# Side-chain replacements in a minibinder against a Trypanosoma ubiquitin thioesterase

The surface that this 76-residue minibinder covered on a Trypanosoma ubiquitin thioesterase was largely helical, with nonpolar side chains bordered by acidic residues, a strand and charged loops.

Target sequence: MSEHATTDLEGRYAQLATIQSEIDAAPLLSPTVEKLGDGCNLMTEFSDNPPMLVKVVSLWRNEETKYKGIRYARRDGNCFYRSVVFGMHESLLNNKERAGAHLERITDLSRQVVADYGNFAEDFCHPAVEMAKKIESGECSTVEQLYELSTNGEAEYALYFYRYAVSHHIRTHEDDFLPFVVGMGHETVSEFCSVEVDAVASEADNVQVVAFAQCFDVRVIVEYVDGREGDCTTRHTFQQKDSHDANEYTTIEVTLLYRPGHYDLLYK

Starting binder: GYSDEELLRELRKNVERYRGFFEENGIIVEMDGDTLVLRRDGRTYRFDARADIRRVMKLLFLFTFKPDEFEEEIRR

Predicted complex (target, then binder):
């Protein structure tokens, strides 16, 4: 082997280590919303990938979308859960009736999760229920307060509650999810949930998004940036299929940007 | 594990229960006997679910969520 080939390999390992260090140093969620528009950081991210760049630019140029901002999540296995939960909580701020309905739902889900997973799950359920209480009571009423409460250790534990709630929902609605789960290559719903939902840092795919939307009664919109032909992102809409609560509560909506392996929070 | 008959039964339930979801996302998914019928943008695809139920479930997932991979898969 030539010295040139060895030097190239060492350079690639150093580059990978630098990339991982930058990921680990990034905030769990960006503290502010970045404005979208020509010259923004998101546009720069795709500057050497013309097919994807065209779609990224459509986020603010397409009249049907015209997204105004983006909040970035750390590029780890929790990015879907962290992004969608924060967006859900933002929509509940100063929305007392919907926040009350959410608190009831999450309290009931907490009991079911503990019944399924055992008493250790209380350590994950408790911070999630406490957050819902703070939002409902108005103790958490601004985005700045929510950000502080969403980027601490209790919030990181709460993300596992959301995983377990999604897993519980899929397991208890097996016939709704089985064709998709088998389509993804798993033999059973239980196998899928253990490997793709419960497991530490496992990444979410479309089944987890469907389940989240149903479980928490949230309309989730995902804008997909991929390399296929076309000038626009592909939009998928996920919402509860079963009857809504019969009451007068407004459906809350969260919009995410997806690019291979990563979710961020989009703002209109 | 699931038998092929159990999977076919579950596919029929899924197609019926998710009709609104598919339509909201611009696609039509139906069963015509044992044939899965997928429609988008004037294109229609038909697959015999009884011949290979697991591949048909994969095609449904890809058609719904990953159209590029769907196109690659149907060439196999």
């Amino acid at each position: 082997m030539s010295e040139h080939a060895t030097t190239d390999l060492e350079g690639r390992y150093a580059q990978l280590a630098t990339i991982q260090s930058e990921i680990d140093a990034a905030p769990l969620l960006s503290p502010t919303v970045e404005k979208l528009g020509d010259g923004c950081n998101l546009m720069t991210e795709f500057s050497d990938n013309p097919p994807m760049l065209v779609k990224v630019v459509s986020l603010w140029r397409n009249e049907e979308t015209k997204y105004k901002g983006i909040r970035y999540a750390r590029r780890d296995g929790n990015c879907f859960y962290r992004s969608v939960v924060f967006g859900m909580h933002e929509s509940l701020l100063n929305n007392k009736e919907r926040a009350g309905a959410h608190l009831e739902r999450i309290t009931d889900l907490s009991r079911q999760v503990v019944a399924d997973y055992g008493n250790f799950a209380e350590d994950f359920c408790h911070p999630a229920v406490e957050m819902a209480k703070k939002i409902e009571s108005g103790e958490c009423s601004t985005v700045e307060q929510l950000y502080e409460l969403s980027t601490n250790g209790e919030a990181e534990y709460a993300l596992y509650f959301y995983r377990y709630a999604v897993s519980h929902h899929i397991r208890t609605h097996e016939d709704d999810f089985l064709p998709f789960v088998v389509g993804m290559g798993h033999e059973t719903v239980s196998e899928f949930c253990s490997v793709e939902v419960d497991a530490v840092a496992s990444e979410a795919d479309n089944v987890q998004v469907v389940a989240f939307a149903q479980c928490f009664d949230v309309r989730v919109i995902v804008e997909y940036v991929d390399g296929r032909e076309g000038d626009c992102t592909t939009r998928h809409t996920f919402q509860q299929k079963d009857s809504h609560d019969a009451n007068e509560y407004t459906t809350i909506e969260v919009t995410l940007l997806y690019r291979p392996g990563h979710y961020d929070l989009l703002y209109k | 594990g699931y038998s092929d008959e159990e999977l076919l039964r579950e596919l029929r339930k899924n197609v019926e229960r998710y009709r609104g979801f598919f339509e909201e996302n611009g696609i039509i998914v139906e069963m015509d006997g044992d044939t899965l019928v997928l429609r988008r943008d004037g294109r229609t695809y038909r697959f015999d679910a009884r011949a290979d139920i697991r591949r048909v479930m994969k095609l449904l997932f890809l058609f719904t969520f990953k159209p590029d991979e769907f196109e690659e898969e149907i060439r196999r």

Each candidate was built on the incumbent, the best design up to that point, and compared with it. All structures and outcomes reflected a computational prediction of the interface, and none was measured in a laboratory.

## Candidate 1: p.Arg17Lys and p.Phe65Arg

In the binder's first helix, Arg17 formed a salt bridge with target Asp176. In its second, Phe65 lay against target Phe180, Asn206, Val210 and Phe238. Together the replacements were predicted to be deleterious, and the starting design stayed.

The candidate could not be placed reliably on the target. Putting a charge into a mostly nonpolar site seemed the likelier cause, although neither replacement was tried alone.

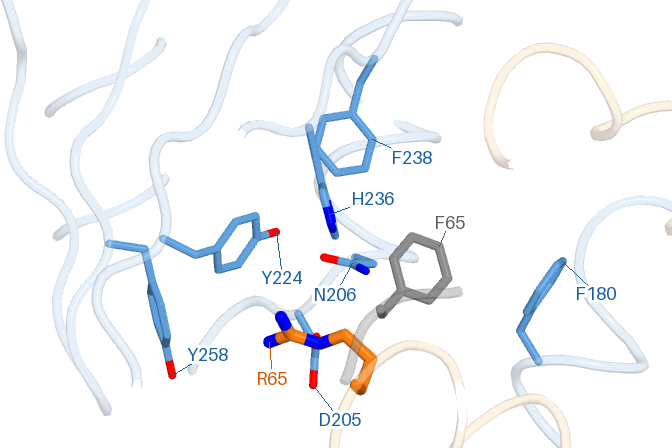
The p.Phe65Arg site, with the old side chain in gray, the new in orange, and target residues including Phe180, Asn206 and Phe238 in blue. In every panel, a dashed line is a polar contact in that particular model; the text counts only contacts that most of the models share.

## Candidate 2: p.Asn25Glu

Binder Asn25, in helix 1, touched target Thr237 and hydrogen-bonded to its backbone. The calculation disfavored glutamate here.

Glu25 bonded to target His236 instead, while binder Phe22 lost target Phe180 and binder Glu24 lost target Arg219 and Thr237. The longer side chain, lacking an amide donor, may have shifted this end of the helix.

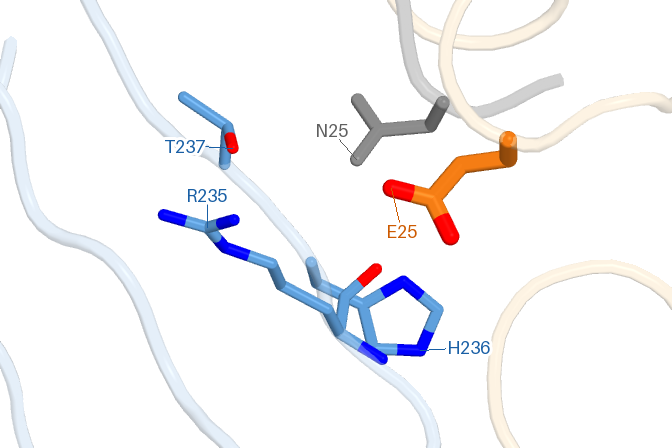
The p.Asn25Glu site beside target Arg235, His236 and Thr237.

## Candidate 3: p.Tyr2His and p.Asn14His

Tyr2, in the binder's opening loop, hydrogen-bonded to target Glu174 and rested on Leu178. Binder Asn14, in helix 1, met target Pro179 and bonded to the Asp176 backbone. The pair brought a large predicted gain and entered the incumbent.

His2 kept only the Leu178 contact. His14 preserved the asparagine's interactions and also reached target Phe180, while binder Phe65 picked up target His236. A ring able both to hydrogen-bond and to cover nonpolar surface plausibly helped at position 14, but the credit could not be divided.

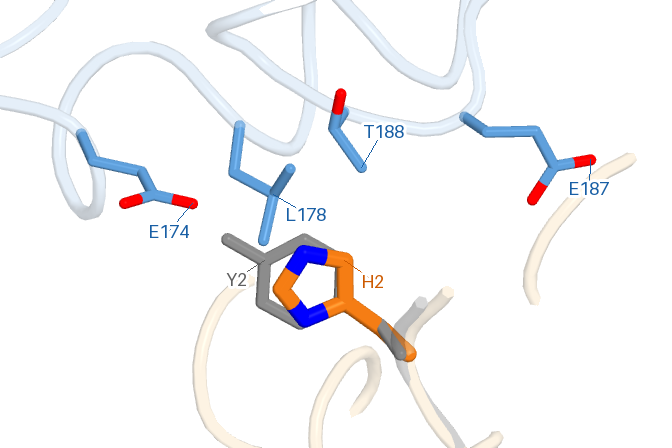
The p.Tyr2His site with target Glu174, Leu178, Glu187 and Thr188.

## Candidate 4: p.Lys66Ile

Binder Lys66, in the loop after helix 2, formed a salt bridge with target Asp205. Isoleucine was predicted to be highly damaging and was discarded.

Ile66 found no lasting partner on the target, suggesting that the lost charge pair had mattered.

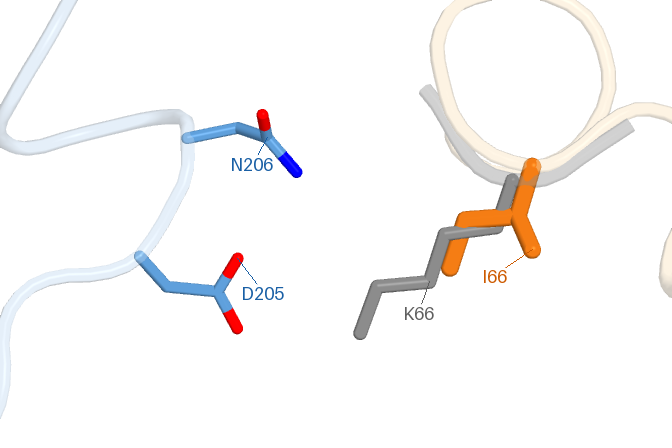
The p.Lys66Ile site with target Asp205 and Asn206.

## Candidate 5: p.Lys66Met

Methionine next replaced the same lysine that paired with target Asp205. This candidate was predicted to bind much more weakly than the incumbent.

Met66 also made no persistent contact, and a new salt bridge from binder Glu69 to target Arg228 did not compensate. Since methionine resembles lysine in length and flexibility, the positive charge was probably what both candidates lacked.

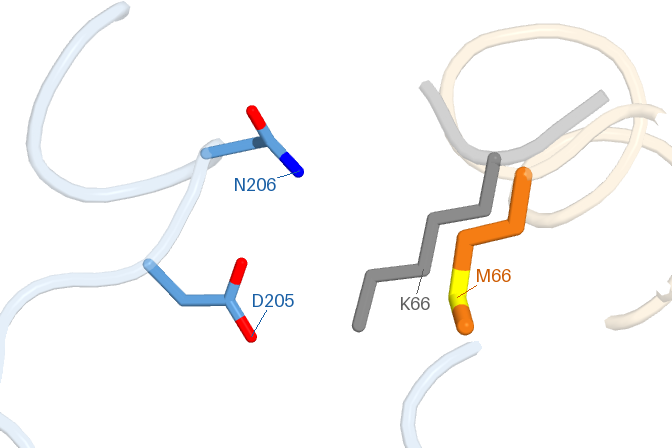
The p.Lys66Met site near target Asp205 and Asn206.

## Candidate 6: p.Glu24Gln

Binder Glu24, in helix 1, formed a salt bridge with target Arg219 and leaned on Thr237. Its amide counterpart was strongly disfavored by the calculation, so glutamate stayed.

Gln24 touched target Thr237 and Gln239, but the salt bridge was gone. With shape nearly unchanged, charge was the likely explanation.

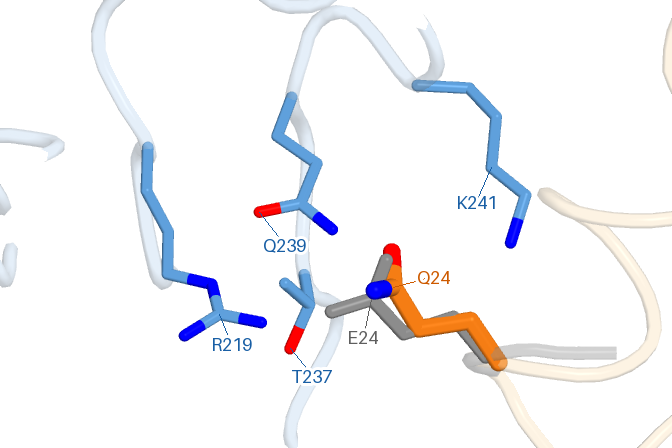
The p.Glu24Gln site among target Arg219, Thr237, Gln239 and Lys241.

## Candidate 7: p.Asp68Ser

Binder Asp68, in helix 3, lay against target Arg228 in a salt bridge, but also sat near the like charge of target Asp226. Serine was predicted to be beneficial and was carried forward.

Ser68 still touched Arg228, and binder Phe65 exchanged its packing against target His236 for a backbone hydrogen bond. Relief from repulsion apparently outweighed the lost bridge, a reason to consider all of a charge's neighbors.

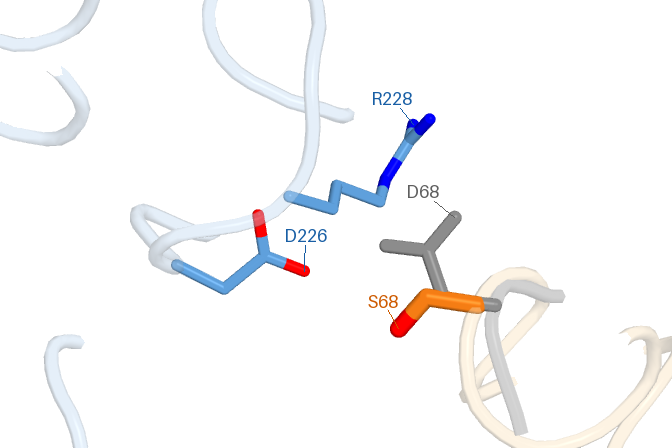
The p.Asp68Ser site with target Asp226 and Arg228.

## Candidate 8: p.Tyr18Met

In the incumbent's helix 1, Tyr18 contacted target Asp176 and Val210, with hydrogen bonds to Gln214 and the Asp176 backbone. The calculation favored methionine, which joined the incumbent.

Met18 retained only the packing against Asp176. Binder Thr64 gained target Phe180 and binder Arg17 gained target Asp175, although other contacts with Asp175 and target Val182 lapsed. A slimmer, flexible side chain may have let the helices settle differently.

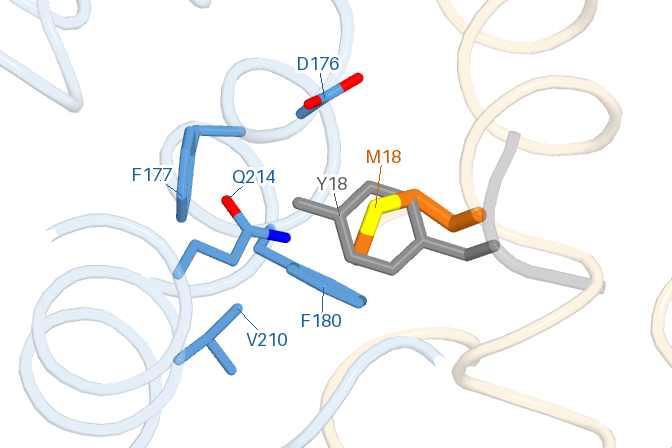
The p.Tyr18Met site with target Asp176, Phe177, Phe180, Val210 and Gln214.

## Candidate 9: p.Leu11Phe

Binder Leu11, in helix 1, only grazed target Pro179. Phenylalanine produced a large predicted loss and was dropped.

Phe11 did settle against Pro179, and binder Arg17 paired with target Asp175, but binder Thr64 left target Phe180. The added bulk perhaps disturbed the neighboring fit.

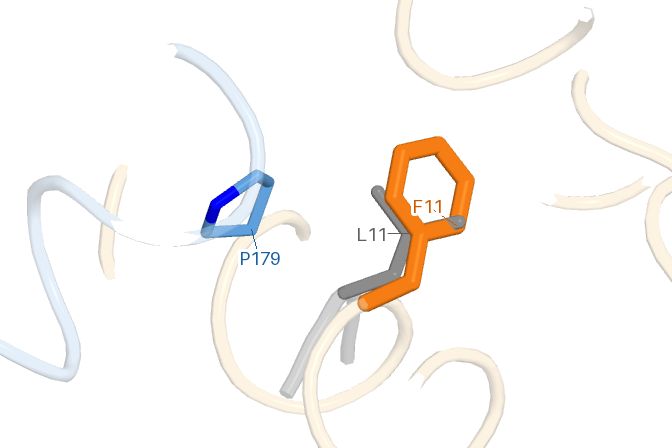
The p.Leu11Phe site next to target Pro179.

## Candidate 10: p.Met57Phe

Binder Met57, in helix 2, covered target Pro179 and Val182. The replacement was predicted to be strongly deleterious, leaving the incumbent unchanged.

Phe57 touched the same residues. Although binder Lys13 gained a salt bridge to target Asp175, binder Leu7 lost Val182 and binder Lys58 lost target Gly183. The rigid ring may have propped the surfaces apart.

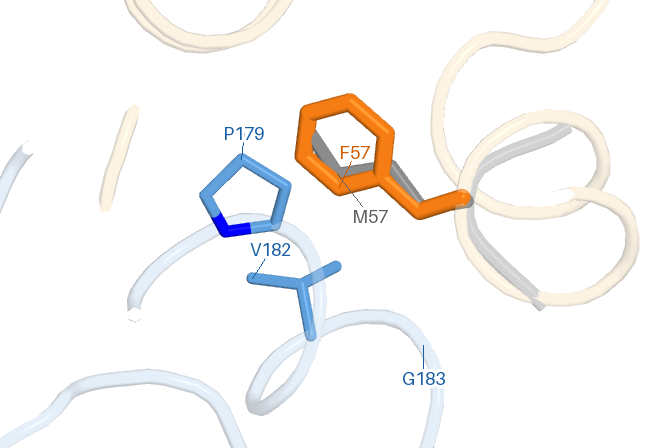
The p.Met57Phe site with target Pro179, Val182 and Gly183.

## Candidate 11: p.Thr64Phe

Binder Thr64, in helix 2, rested against target Phe180. With phenylalanine there, the design was predicted to bind far more weakly, and threonine was retained.

Phe64 lost the Phe180 contact and made a backbone hydrogen bond to target His236, while binder Phe65 lost its own. This suggested that the helix end had moved to accommodate the ring.

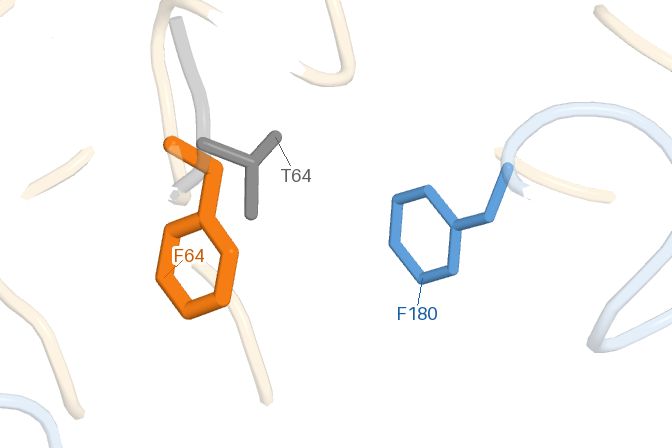
The p.Thr64Phe site beside target Phe180.

## Candidate 12: p.Glu10Phe

Binder Glu10, in helix 1, touched target Leu178 and lay close to the similarly charged Asp175. The replacement was predicted to be neutral and was not adopted.

Phe10 spread over target Glu174, Asp175 and Leu178, while binder Leu7 lost target Val182. Any benefit from removing the repulsion may have been offset by that loss.

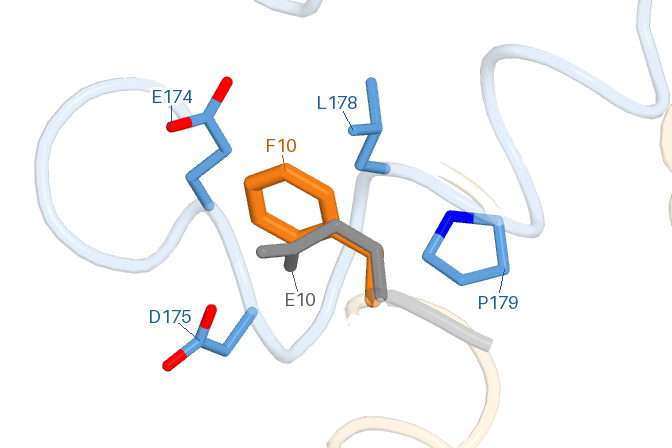
The p.Glu10Phe site with target Glu174, Asp175, Leu178 and Pro179.

## Candidate 13: p.Glu10Arg and p.His14Val

Binder Glu10, near target Asp175, was replaced together with binder His14, which covered target Pro179 and Phe180 and bonded to the Asp176 backbone. The combination was predicted to be tolerated, with no clear gain, and the incumbent stood.

Arg10 formed salt bridges with target Glu174 and Asp175. Val14 touched Asp176, Pro179 and Phe180 without the hydrogen bond. Better charge pairing might have balanced that loss, or both changes might have mattered little.

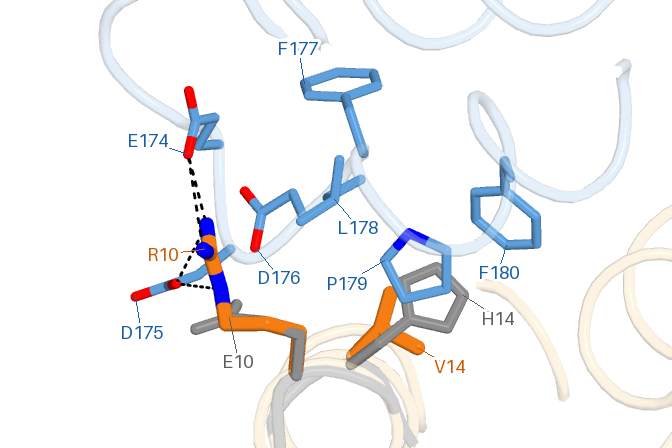
The p.His14Val and p.Glu10Arg sites along target Glu174 through Phe180.

## Candidate 14: p.Phe21Gln and p.Phe22Ile

In helix 1, binder Phe21 lay on target Val210 and Phe238, and binder Phe22 on target Phe180. Replacing both was predicted to be severely damaging, so the rings stayed.

Gln21 merely brushed the target, Ile22 had no stable contact, and binder Phe61 lost target Gly183. New polar contacts elsewhere apparently could not substitute for aromatic packing, though each ring's share remained unknown.

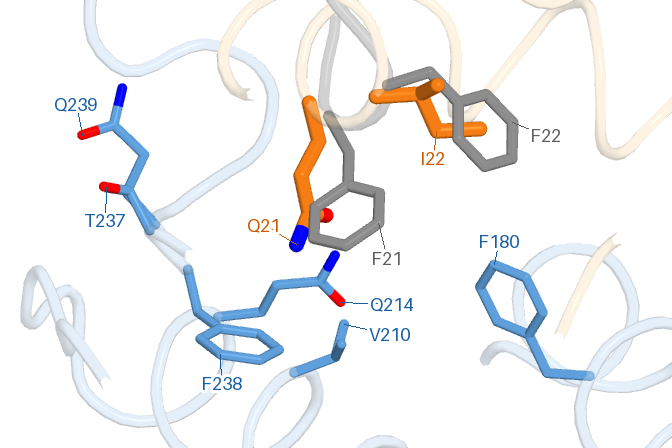
The p.Phe21Gln and p.Phe22Ile sites with target residues including Phe180, Val210 and Phe238.

## Candidate 15: p.His14Arg and p.Thr64Leu

Binder His14 and Thr64 both touched target Phe180, with the histidine also engaging target Asp176 and Pro179. The calculation heavily disfavored this pair, and neither replacement was kept.

No dependable binding arrangement emerged, so contacts could not explain the result. Crowding around Phe180 by either larger side chain was one possibility.

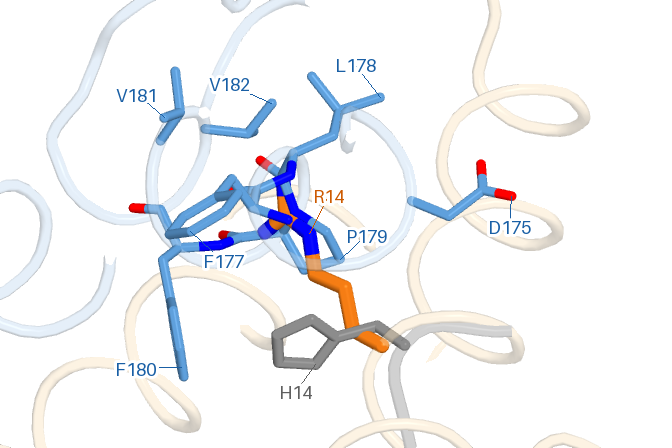
The p.His14Arg variant laid onto the earlier design's pose, with target residues including Leu178, Pro179 and Phe180.

## The resulting design

The best design overall was candidate 8, carrying p.Tyr2His, p.Asn14His, p.Tyr18Met and p.Asp68Ser. It was predicted to bind much more tightly than the start, with a confidently modelled interface.

Final binder: GHSDEELLRELRKHVERMRGFFEENGIIVEMDGDTLVLRRDGRTYRFDARADIRRVMKLLFLFTFKPSEFEEEIRR

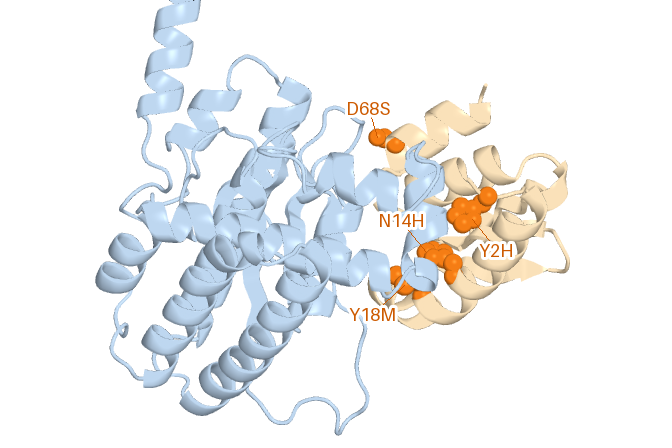
The final complex, with the target in pale blue, the binder in pale orange and the side chains that differ from the start as orange spheres.

## What the predictions favored against this target

The predictions favored a close nonpolar fit around target Pro179, Phe180, Val210 and Phe238, supplied by binder Phe21, Phe22, Met57, Leu60, Phe61 and Phe65. Nearby in the binder, they preferred flexible methionine to tyrosine at 18 and small threonine to phenylalanine at 64, and favored histidines at 2 and 14 as a pair.

At the binder's rim, they favored a positive charge at 66 facing target Asp205, asparagine at 25 for the target Thr237 backbone, and neutral serine at 68 near target Asp226. Glutamate was preferred at 24, although its bridge to target Arg219 was not seen in the final model. Binder position 10 accepted varied side chains.

The predictions argued against phenylalanine at binder positions 11, 57 and 64, removing the charge at 24 or 66, and giving up both rings at 21 and 22. Arginine at 14 or 65 also appeared best avoided, though each was tried only alongside another replacement.